# Editing a minibinder against a cobalamin-binding domain

The target is a cobalamin B12-binding domain-containing protein from Streptosporangiaceae, possibly just one domain of it. Its site runs from a polar loop along a largely hydrophobic helix to a pair of glutamates.

Target sequence: MGRELSGPRAVVSTTASDSHTWNLVFLQLLLEEYGFNVRNLGACVPVDELVSGCLSERPRLLVLSTVNGHGFIEAPEYIRRIRQCAELRGLPVVIGGNLNVNGEVPEKDVRTLLRLGFDGVFVTADSVQEFRCFLARSGTAAAG

The starting minibinder, 76 residues long: SDLRRRFRQLSKSQKAAAYRIVLERFLGYSDEQLRKYEEDLEDQEEIIELVEDLFIERIERNEDVAEDILDYAESQ

Computed backbone of the complex, before any changes:
């Protein structure tokens, strides 16, 4: 490999119930396009491991990805634990992925996640473009 | 582009070989991770279609790397 990345650190991860893997590859490639140095924590990541990973990596962005339909049930505990950790205060945290199982994610659930502390929820048909806009607008983009 | 055409003409197993190279060389995945991602290929086809476009874009940035990956995959 030998690849050395100099951009800001991003962490990508699933939740504990989600065994999907290729959505994280997609996110890593996309984030690297915007200059991020990405740490992919993988599938089936319990909240304790996620918090520990963020404390170790001290990222400038955390991206949670779920595609199994259970991510919105699990997400509140994840964001609560992150927001309770003083060392991670101010960490931008977003959640997304293909949650479009034969339909849209209810708007109520999106608003709930934002109220709980997520800085972005990307679950619509336009989610990739919306995420690109988020990366460009938030000032998290870096020269690659 | 010719690289895109060559990639799209690969069989499923040849594409898997190309993906393995990108995951290993560009993303730094371990052998254990590579086996898991390979096992998941058929179950996550829609997601992989999105990944394929980004894979092609990534390898197109470096023509020598793209040729090497495609030559290897085509030989599988």
């Amino acid at each position: 490999m030998g690849r050395e990345l100099s951009g800001p650190r991003a962490v990508v991860s699933t939740t504990a119930s989600d065994s999907h893997t290729w959505n994280l590859v997609f996110l890593q490639l996309l984030l690297e396009e915007y200059g991020f140095n990405v740490r992919n924590l993988g599938a089936c990541v319990p909240v304790d491991e996620l918090v520990s990973g963020c404390l170790s990596e001290r990222p400038r962005l955390l991206v949670l990805s779920t595609v199994n339909g259970h991510g919105f049930i699990e997400a509140p505990e994840y964001i609560r634990r992150i927001r309770q950790c003083a060392e991670l205060r101010g960490l931008p945290v977003v959640i997304g992925g293909n949650l479009n199982v034969n339909g849209e994610v209810p708007e109520k659930d999106v608003r709930t996640l934002l109220r709980l502390g997520f800085d972005g929820v990307f679950v619509t048909a336009d989610s990739v473009q919306e995420f690109r806009c988020f990366l460009a607008r938030s000032g998290t983009a870096a020269a690659g | 582009s010719d690289l895109r055409r060559r990639f799209r003409q690969l069989s499923k197993s040849q594409k898997a070989a190309a993906y393995r190279i990108v995951l290993e060389r560009f993303l730094g995945y371990s052998d254990e991770q590579l086996r898991k991602y390979e096992e998941d290929l058929e179950d996550q086809e829609e997601i992989i279609e999105l990944v394929e476009d980004l894979f092609i874009e990534r390898i197109e940035r470096n023509e020598d790397v793209a040729e090497d990956i495609l030559d290897y995959a085509e030989s599988q």

All structures and binding outcomes here are computed predictions, not laboratory measurements. Each round edits the best design so far, and only improvements carry forward.

## Round 1: glutamine in place of Asp40

Binder Asp40, in the third helix, touches and hydrogen-bonds to target Thr21. The edit is predicted to be a large improvement on the starting design, and it is kept.

Gln40 retains those contacts, rests against target His20, and hydrogen-bonds to the backbone of target Ser19 and Thr21. Glutamine is longer than aspartate and can donate hydrogen bonds, which probably suits this loop.

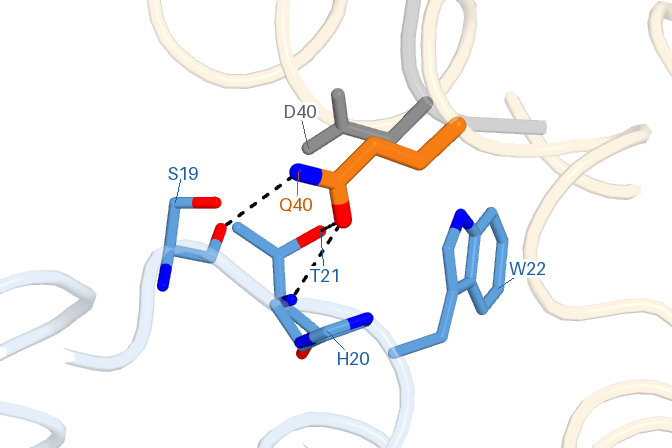
Glutamine (orange) in place of Asp40 (gray), with target Ser19, His20, Thr21 and Trp22 in blue. The close-ups each come from a single predicted structure, whose polar contacts are dashed; some don't hold up in repeat predictions, and the text doesn't count them.

## Round 2: methionine in place of Tyr29, tyrosine in place of both Gln44 and Leu54

Binder Tyr29 touches target Val25 and hydrogen-bonds to target Gln28 and Asn40. Binder Gln44 bonds to the target's Asn23 and its backbone at Thr21 and Trp22, while binder Leu54 covers target Phe26, Leu29 and Leu30. Together the edits hurt predicted binding and are dropped.

Tyr44 hydrogen-bonds to target His20, and Tyr54 to target Glu33 and Arg132. These gains apparently fail to offset the losses, which include Gln44's backbone bonds. Met29 only grazes the target.

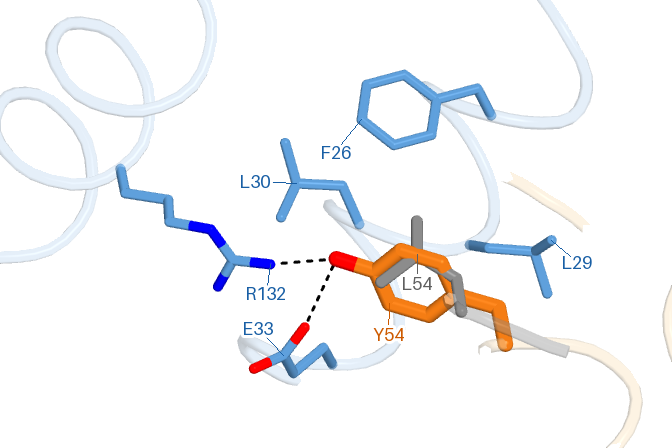
Tyrosine in place of Leu54, with target Phe26, Leu29, Leu30, Glu33 and Arg132.

## Round 3: isoleucine in place of both Leu41 and Arg58, valine in place of Ile48

Binder Leu41 and Ile48 lie against target Trp22. Binder Arg58 forms a salt bridge with target Glu32 and bonds to the backbone of target Leu29. With these edits, the binder is expected to bind far worse, so they are dropped.

No reliable bound arrangement emerges. Losing the salt bridge may matter, but there are no contacts to confirm it.

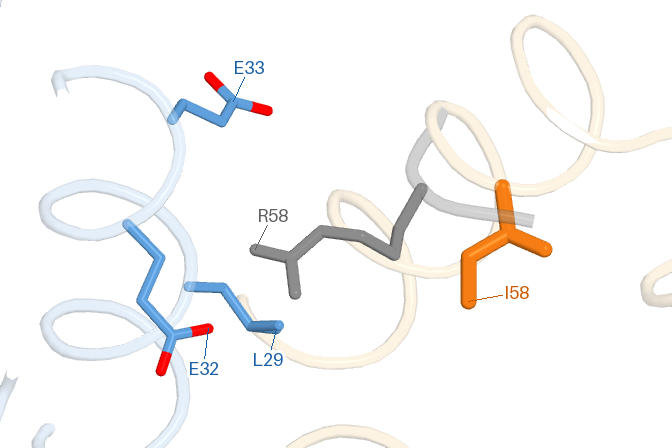
Isoleucine in place of Arg58, overlaid on the earlier pose, with target Leu29, Glu32 and Glu33.

## Round 4: glutamate in place of Lys36, valine in place of Ile48, arginine in place of Glu57

Binder Lys36 brushes target Thr21, Ile48 meets target Trp22, and Glu57 sits near the similarly charged target Glu33. The prediction is essentially no change from the best design so far, which stays.

Arg57 gains a salt bridge to target Glu33 but approaches target Arg132, perhaps trading one repulsion for another. Glu36 and Val48 keep their predecessors' contacts.

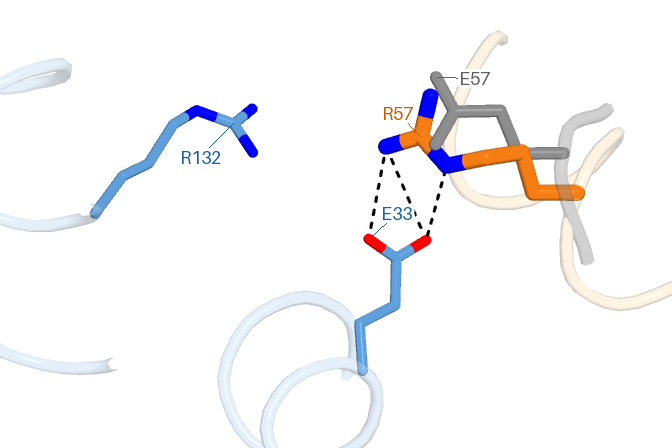
Arginine in place of Glu57, with target Glu33 and Arg132.

## Round 5: phenylalanine in place of Tyr29, leucine in place of Ile47, isoleucine in place of Val51

Binder Tyr29 bonds to target Gln28 and Asn40, while binder Ile47 and Val51 each touch target Trp22 and Phe26. The combination badly hurts modelled binding and is discarded.

Phe29 loses the hydrogen bonds, Leu47 leaves target Phe26, and Ile51 touches only that ring. Binder Tyr19 also loses target Trp22, suggesting that even conservative edits can upset hydrophobic fit.

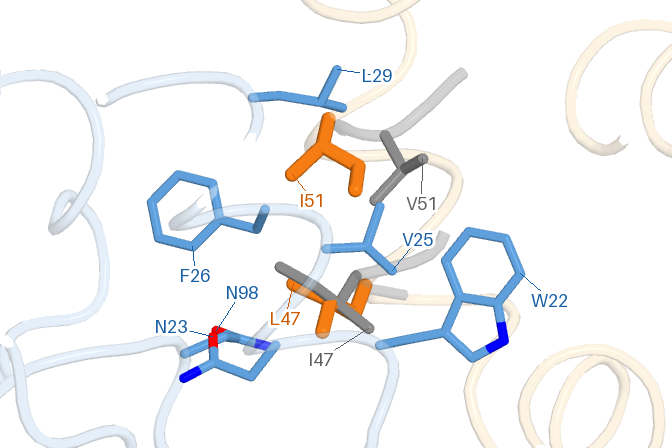
Leucine in place of Ile47 and isoleucine in place of Val51, with target Trp22, Asn23, Val25 and Phe26.

## Round 6: leucine in place of Tyr29, glutamine in place of Leu41, phenylalanine in place of Val51

Binder Tyr29 touches target Val25, Leu41 touches target Trp22, and Val51 touches both. If these edits are made, binding is predicted to be far worse, so none is kept.

Leu29 makes no lasting contact, and Gln41 stays against target Trp22. Phe51 meets target Phe26 and Val128, while binder Ile47 and Leu50 lose some packing. The larger ring may crowd the interface.

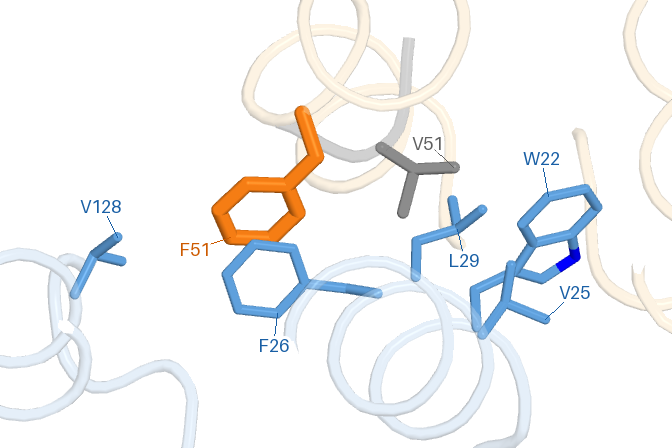
Phenylalanine in place of Val51, with target Trp22, Val25, Phe26 and Val128.

## Round 7: isoleucine in place of Gln44, serine in place of both Ile47 and Arg61

Binder Gln44 bonds to the target backbone, Ile47 covers target Trp22, Asn23 and Phe26, and Arg61 skims target Glu33. The computed result is a large regression, and the best design so far stands.

The binder's placement becomes uncertain. Removing hydrogen bonds and hydrophobic surface together is a plausible cause.

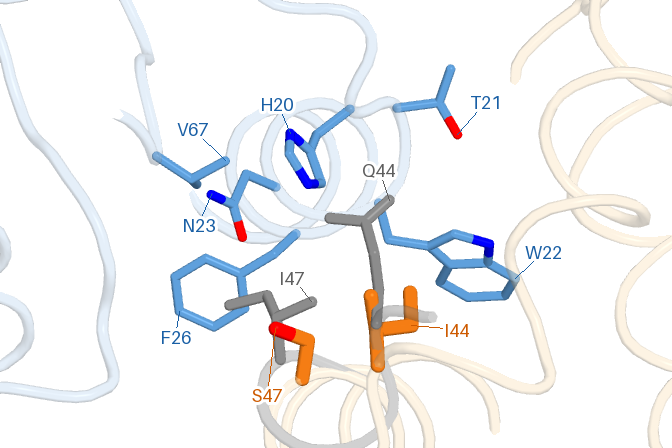
Isoleucine in place of Gln44 and serine in place of Ile47, with target His20 through Asn23 and Phe26.

## Round 8: glutamate in place of Lys36, threonine in place of Val51, arginine in place of Glu57

Binder Lys36 grazes target Thr21, Val51 contacts target Trp22, Val25 and Phe26, and Glu57 lies near target Glu33. These edits help predicted binding, and all carry forward.

Glu36 settles against target Thr21, Arg57 pairs with target Glu33, and Thr51 touches only target Phe26. The same charge swaps brought no gain in round 4, which points tentatively to threonine, although its contacts do not explain why.

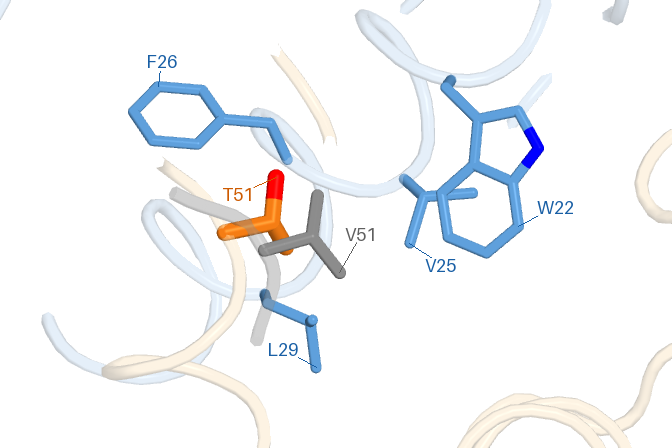
Threonine in place of Val51, with target Trp22, Val25, Phe26 and Leu29.

## Round 9: valine in place of Ile48

Binder Ile48 leans on target Trp22. With valine, the binder is expected to bind about equally well, so isoleucine stays.

Val48 still reaches the ring, so the extra carbon seems dispensable. This variant differs from round 4's only by Thr51, strengthening the case for threonine.

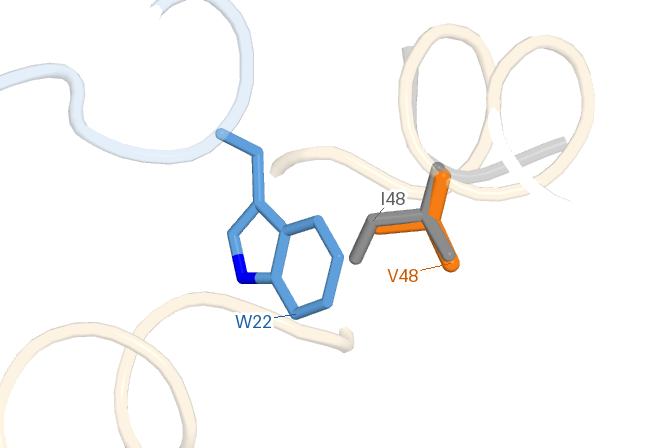
Valine in place of Ile48, with target Trp22.

## Round 10: serine in place of Tyr29, methionine in place of Ile47, valine in place of Ile48

Binder Tyr29 contacts target Val25, Gln28 and Asn40, and both isoleucines touch target Trp22. The prediction is an improvement on the best design so far, and all three edits are kept.

Ser29 has no stable target contact, while Met47 and Val48 preserve the earlier packing. New hydrogen bonds join the backbone of binder Leu27 to target Gln28, and binder Gln33 to the backbone of target Asn40. Binder Gln44 regains a bond to target Thr21 lost in round 8. A small serine may let neighbours take over tyrosine's partners, though its effect cannot be separated from methionine's.

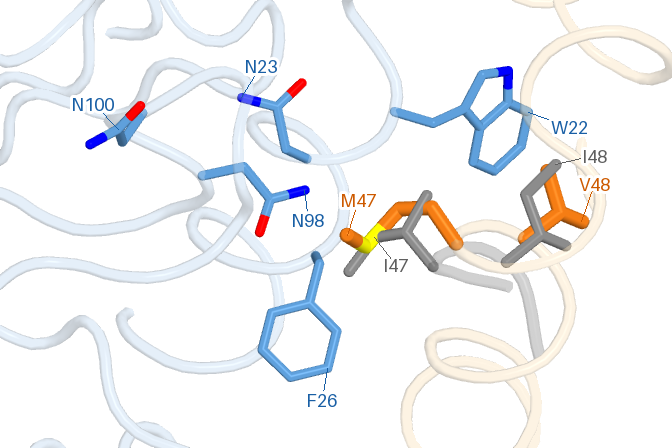
Methionine in place of Ile47 and valine in place of Ile48, with target Trp22, Asn23 and Phe26.

## Round 11: glutamine in place of Leu41, phenylalanine in place of Leu54, valine in place of Arg58

Binder Leu41 meets target Trp22, Leu54 covers target Phe26, Leu29, Leu30 and Glu33, and Arg58 pairs with target Glu32. The edits greatly hurt computed binding and are dropped.

No dependable pose remains to explain why. Round 3 also changes binder Leu41 and Arg58, casting suspicion on both.

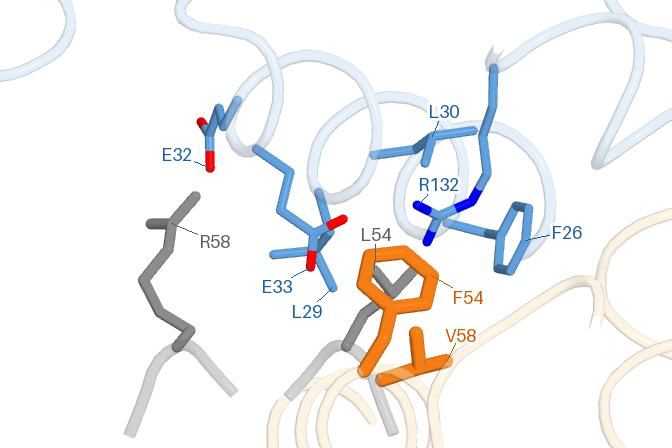
Phenylalanine in place of Leu54 and valine in place of Arg58, with target Phe26, Leu29, Leu30 and Glu32.

## Round 12: leucine in place of Glu36

Binder Glu36 rests on target Thr21. If leucine replaces it, predicted binding is about the same, so glutamate stays.

Leu36 makes the same contact, suggesting that charge matters little here.

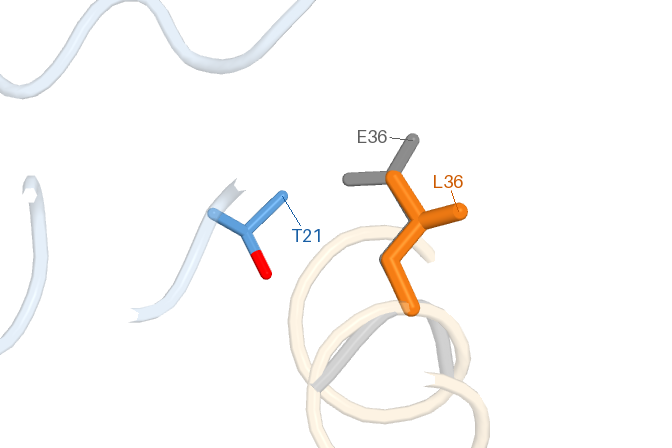
Leucine in place of Glu36, with target Thr21.

## Round 13: phenylalanine in place of Leu41

Binder Leu41 borders target Trp22. Modelled binding shows no real change from the best design so far, which keeps leucine.

Phe41 meets the same ring, so this position seems to accept extra hydrophobic bulk without rewarding it.

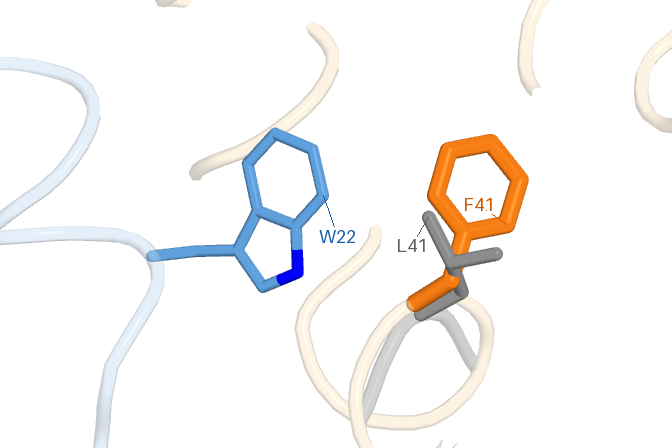
Phenylalanine in place of Leu41, with target Trp22.

## Round 14: phenylalanine in place of Gln33

Binder Gln33 hydrogen-bonds to the backbone of target Asn40. The edit sharply hurts predicted binding and is discarded.

Phe33 lies against target Trp22 and Val25, and the binder shifts. Binder Leu27 and Tyr37 lose backbone hydrogen bonds with target Gln28 and Trp22, respectively. The added hydrophobic contact probably cannot repay the disrupted polar network.

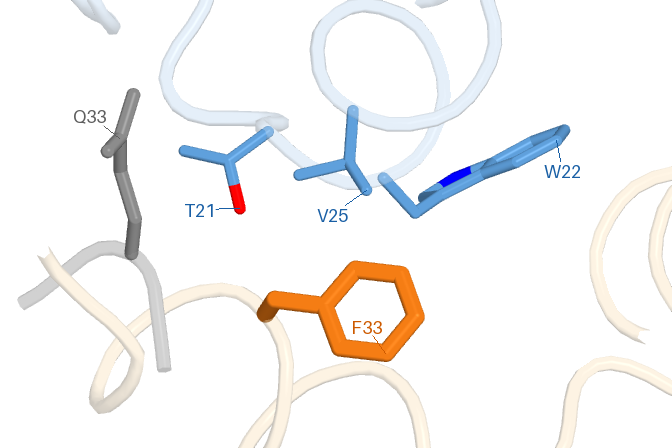
Phenylalanine in place of Gln33, the old binder overlaid on the new pose, with target Thr21, Trp22 and Val25.

## Round 15: leucine in place of Phe26

The binder's own Phe26, in its second helix, scarcely reaches target Glu32. With leucine, binding is expected to be about equal, so the edit is not kept.

Leu26 merely brushes target Arg3, consistent with a peripheral position.

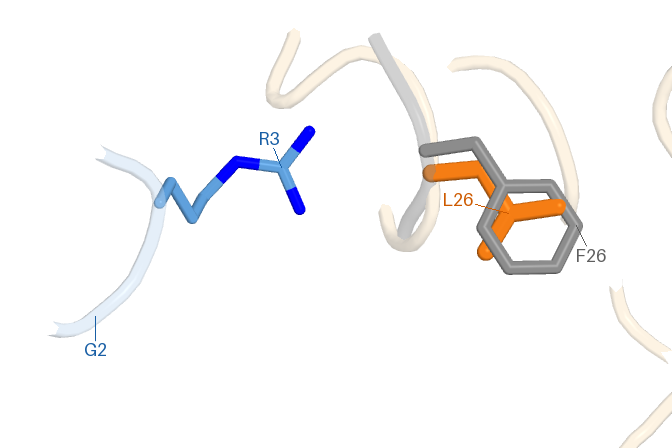
Leucine in place of binder Phe26, with target Gly2 and Arg3.

## Round 16: aspartate in place of Gln40, isoleucine in place of Gln44, glutamate in place of Arg57

Both binder glutamines bond to the backbone around target Thr21, and Arg57 pairs with target Glu33. The predicted outcome is a large regression, and the edits are dropped.

The binder cannot be placed with confidence. Undoing round 1 while also removing Gln44's amide probably leaves the target loop poorly held.

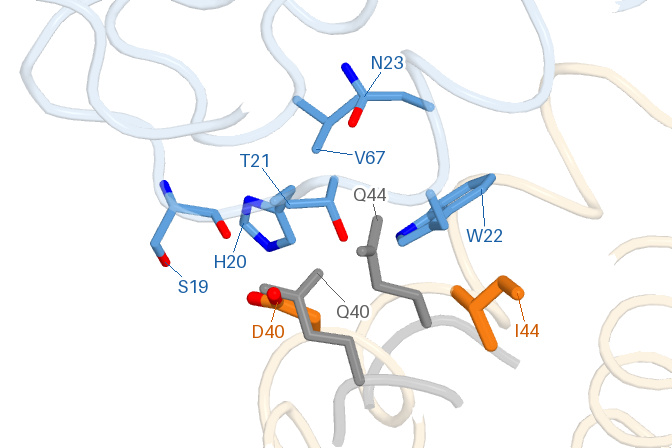
Aspartate in place of Gln40 and isoleucine in place of Gln44, with target Ser19 through Asn23.

## The final design and what the target wants

The best design comes from round 10: SDLRRRFRQLSKSQKAAAYRIVLERFLGSSDEQLREYEEQLEDQEEMVELTEDLFIRRIERNEDVAEDILDYAESQ

It carries Ser29, Glu36, Gln40, Met47, Val48, Thr51 and Arg57. Its interface is confidently modelled, and it is predicted to bind far better than the start.

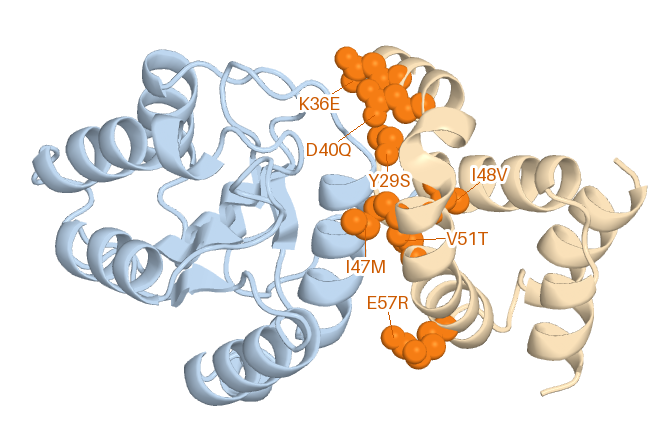
The final complex, with the target pale blue, the binder pale orange and the changed side chains as orange spheres.

The predictions favor glutamines at binder positions 33, 40 and 44 that hydrogen-bond to the target backbone. Single edits support the first two, while the evidence for Gln44 comes from combinations.

They also favor hydrophobic cover for target Trp22, Val25, Phe26 and Leu29, supplied by binder Tyr19, Leu23, Leu27, Tyr37, Leu41, Met47, Val48, Leu54 and Phe55. Threonine appears to suit binder position 51, and serine works at 29 alongside Met47. Binder arginines at 57, 58 and 61 complement target Glu32 and Glu33, though none is tested alone. Binder positions 26, 36, 41 and 48 tolerate the single edits tried.

Above all, the predictions argue against aspartate at 40 and phenylalanine at 33. Less certainly, they discourage enlarging 51, putting an aromatic ring at 54, or giving up Gln44 or Arg58.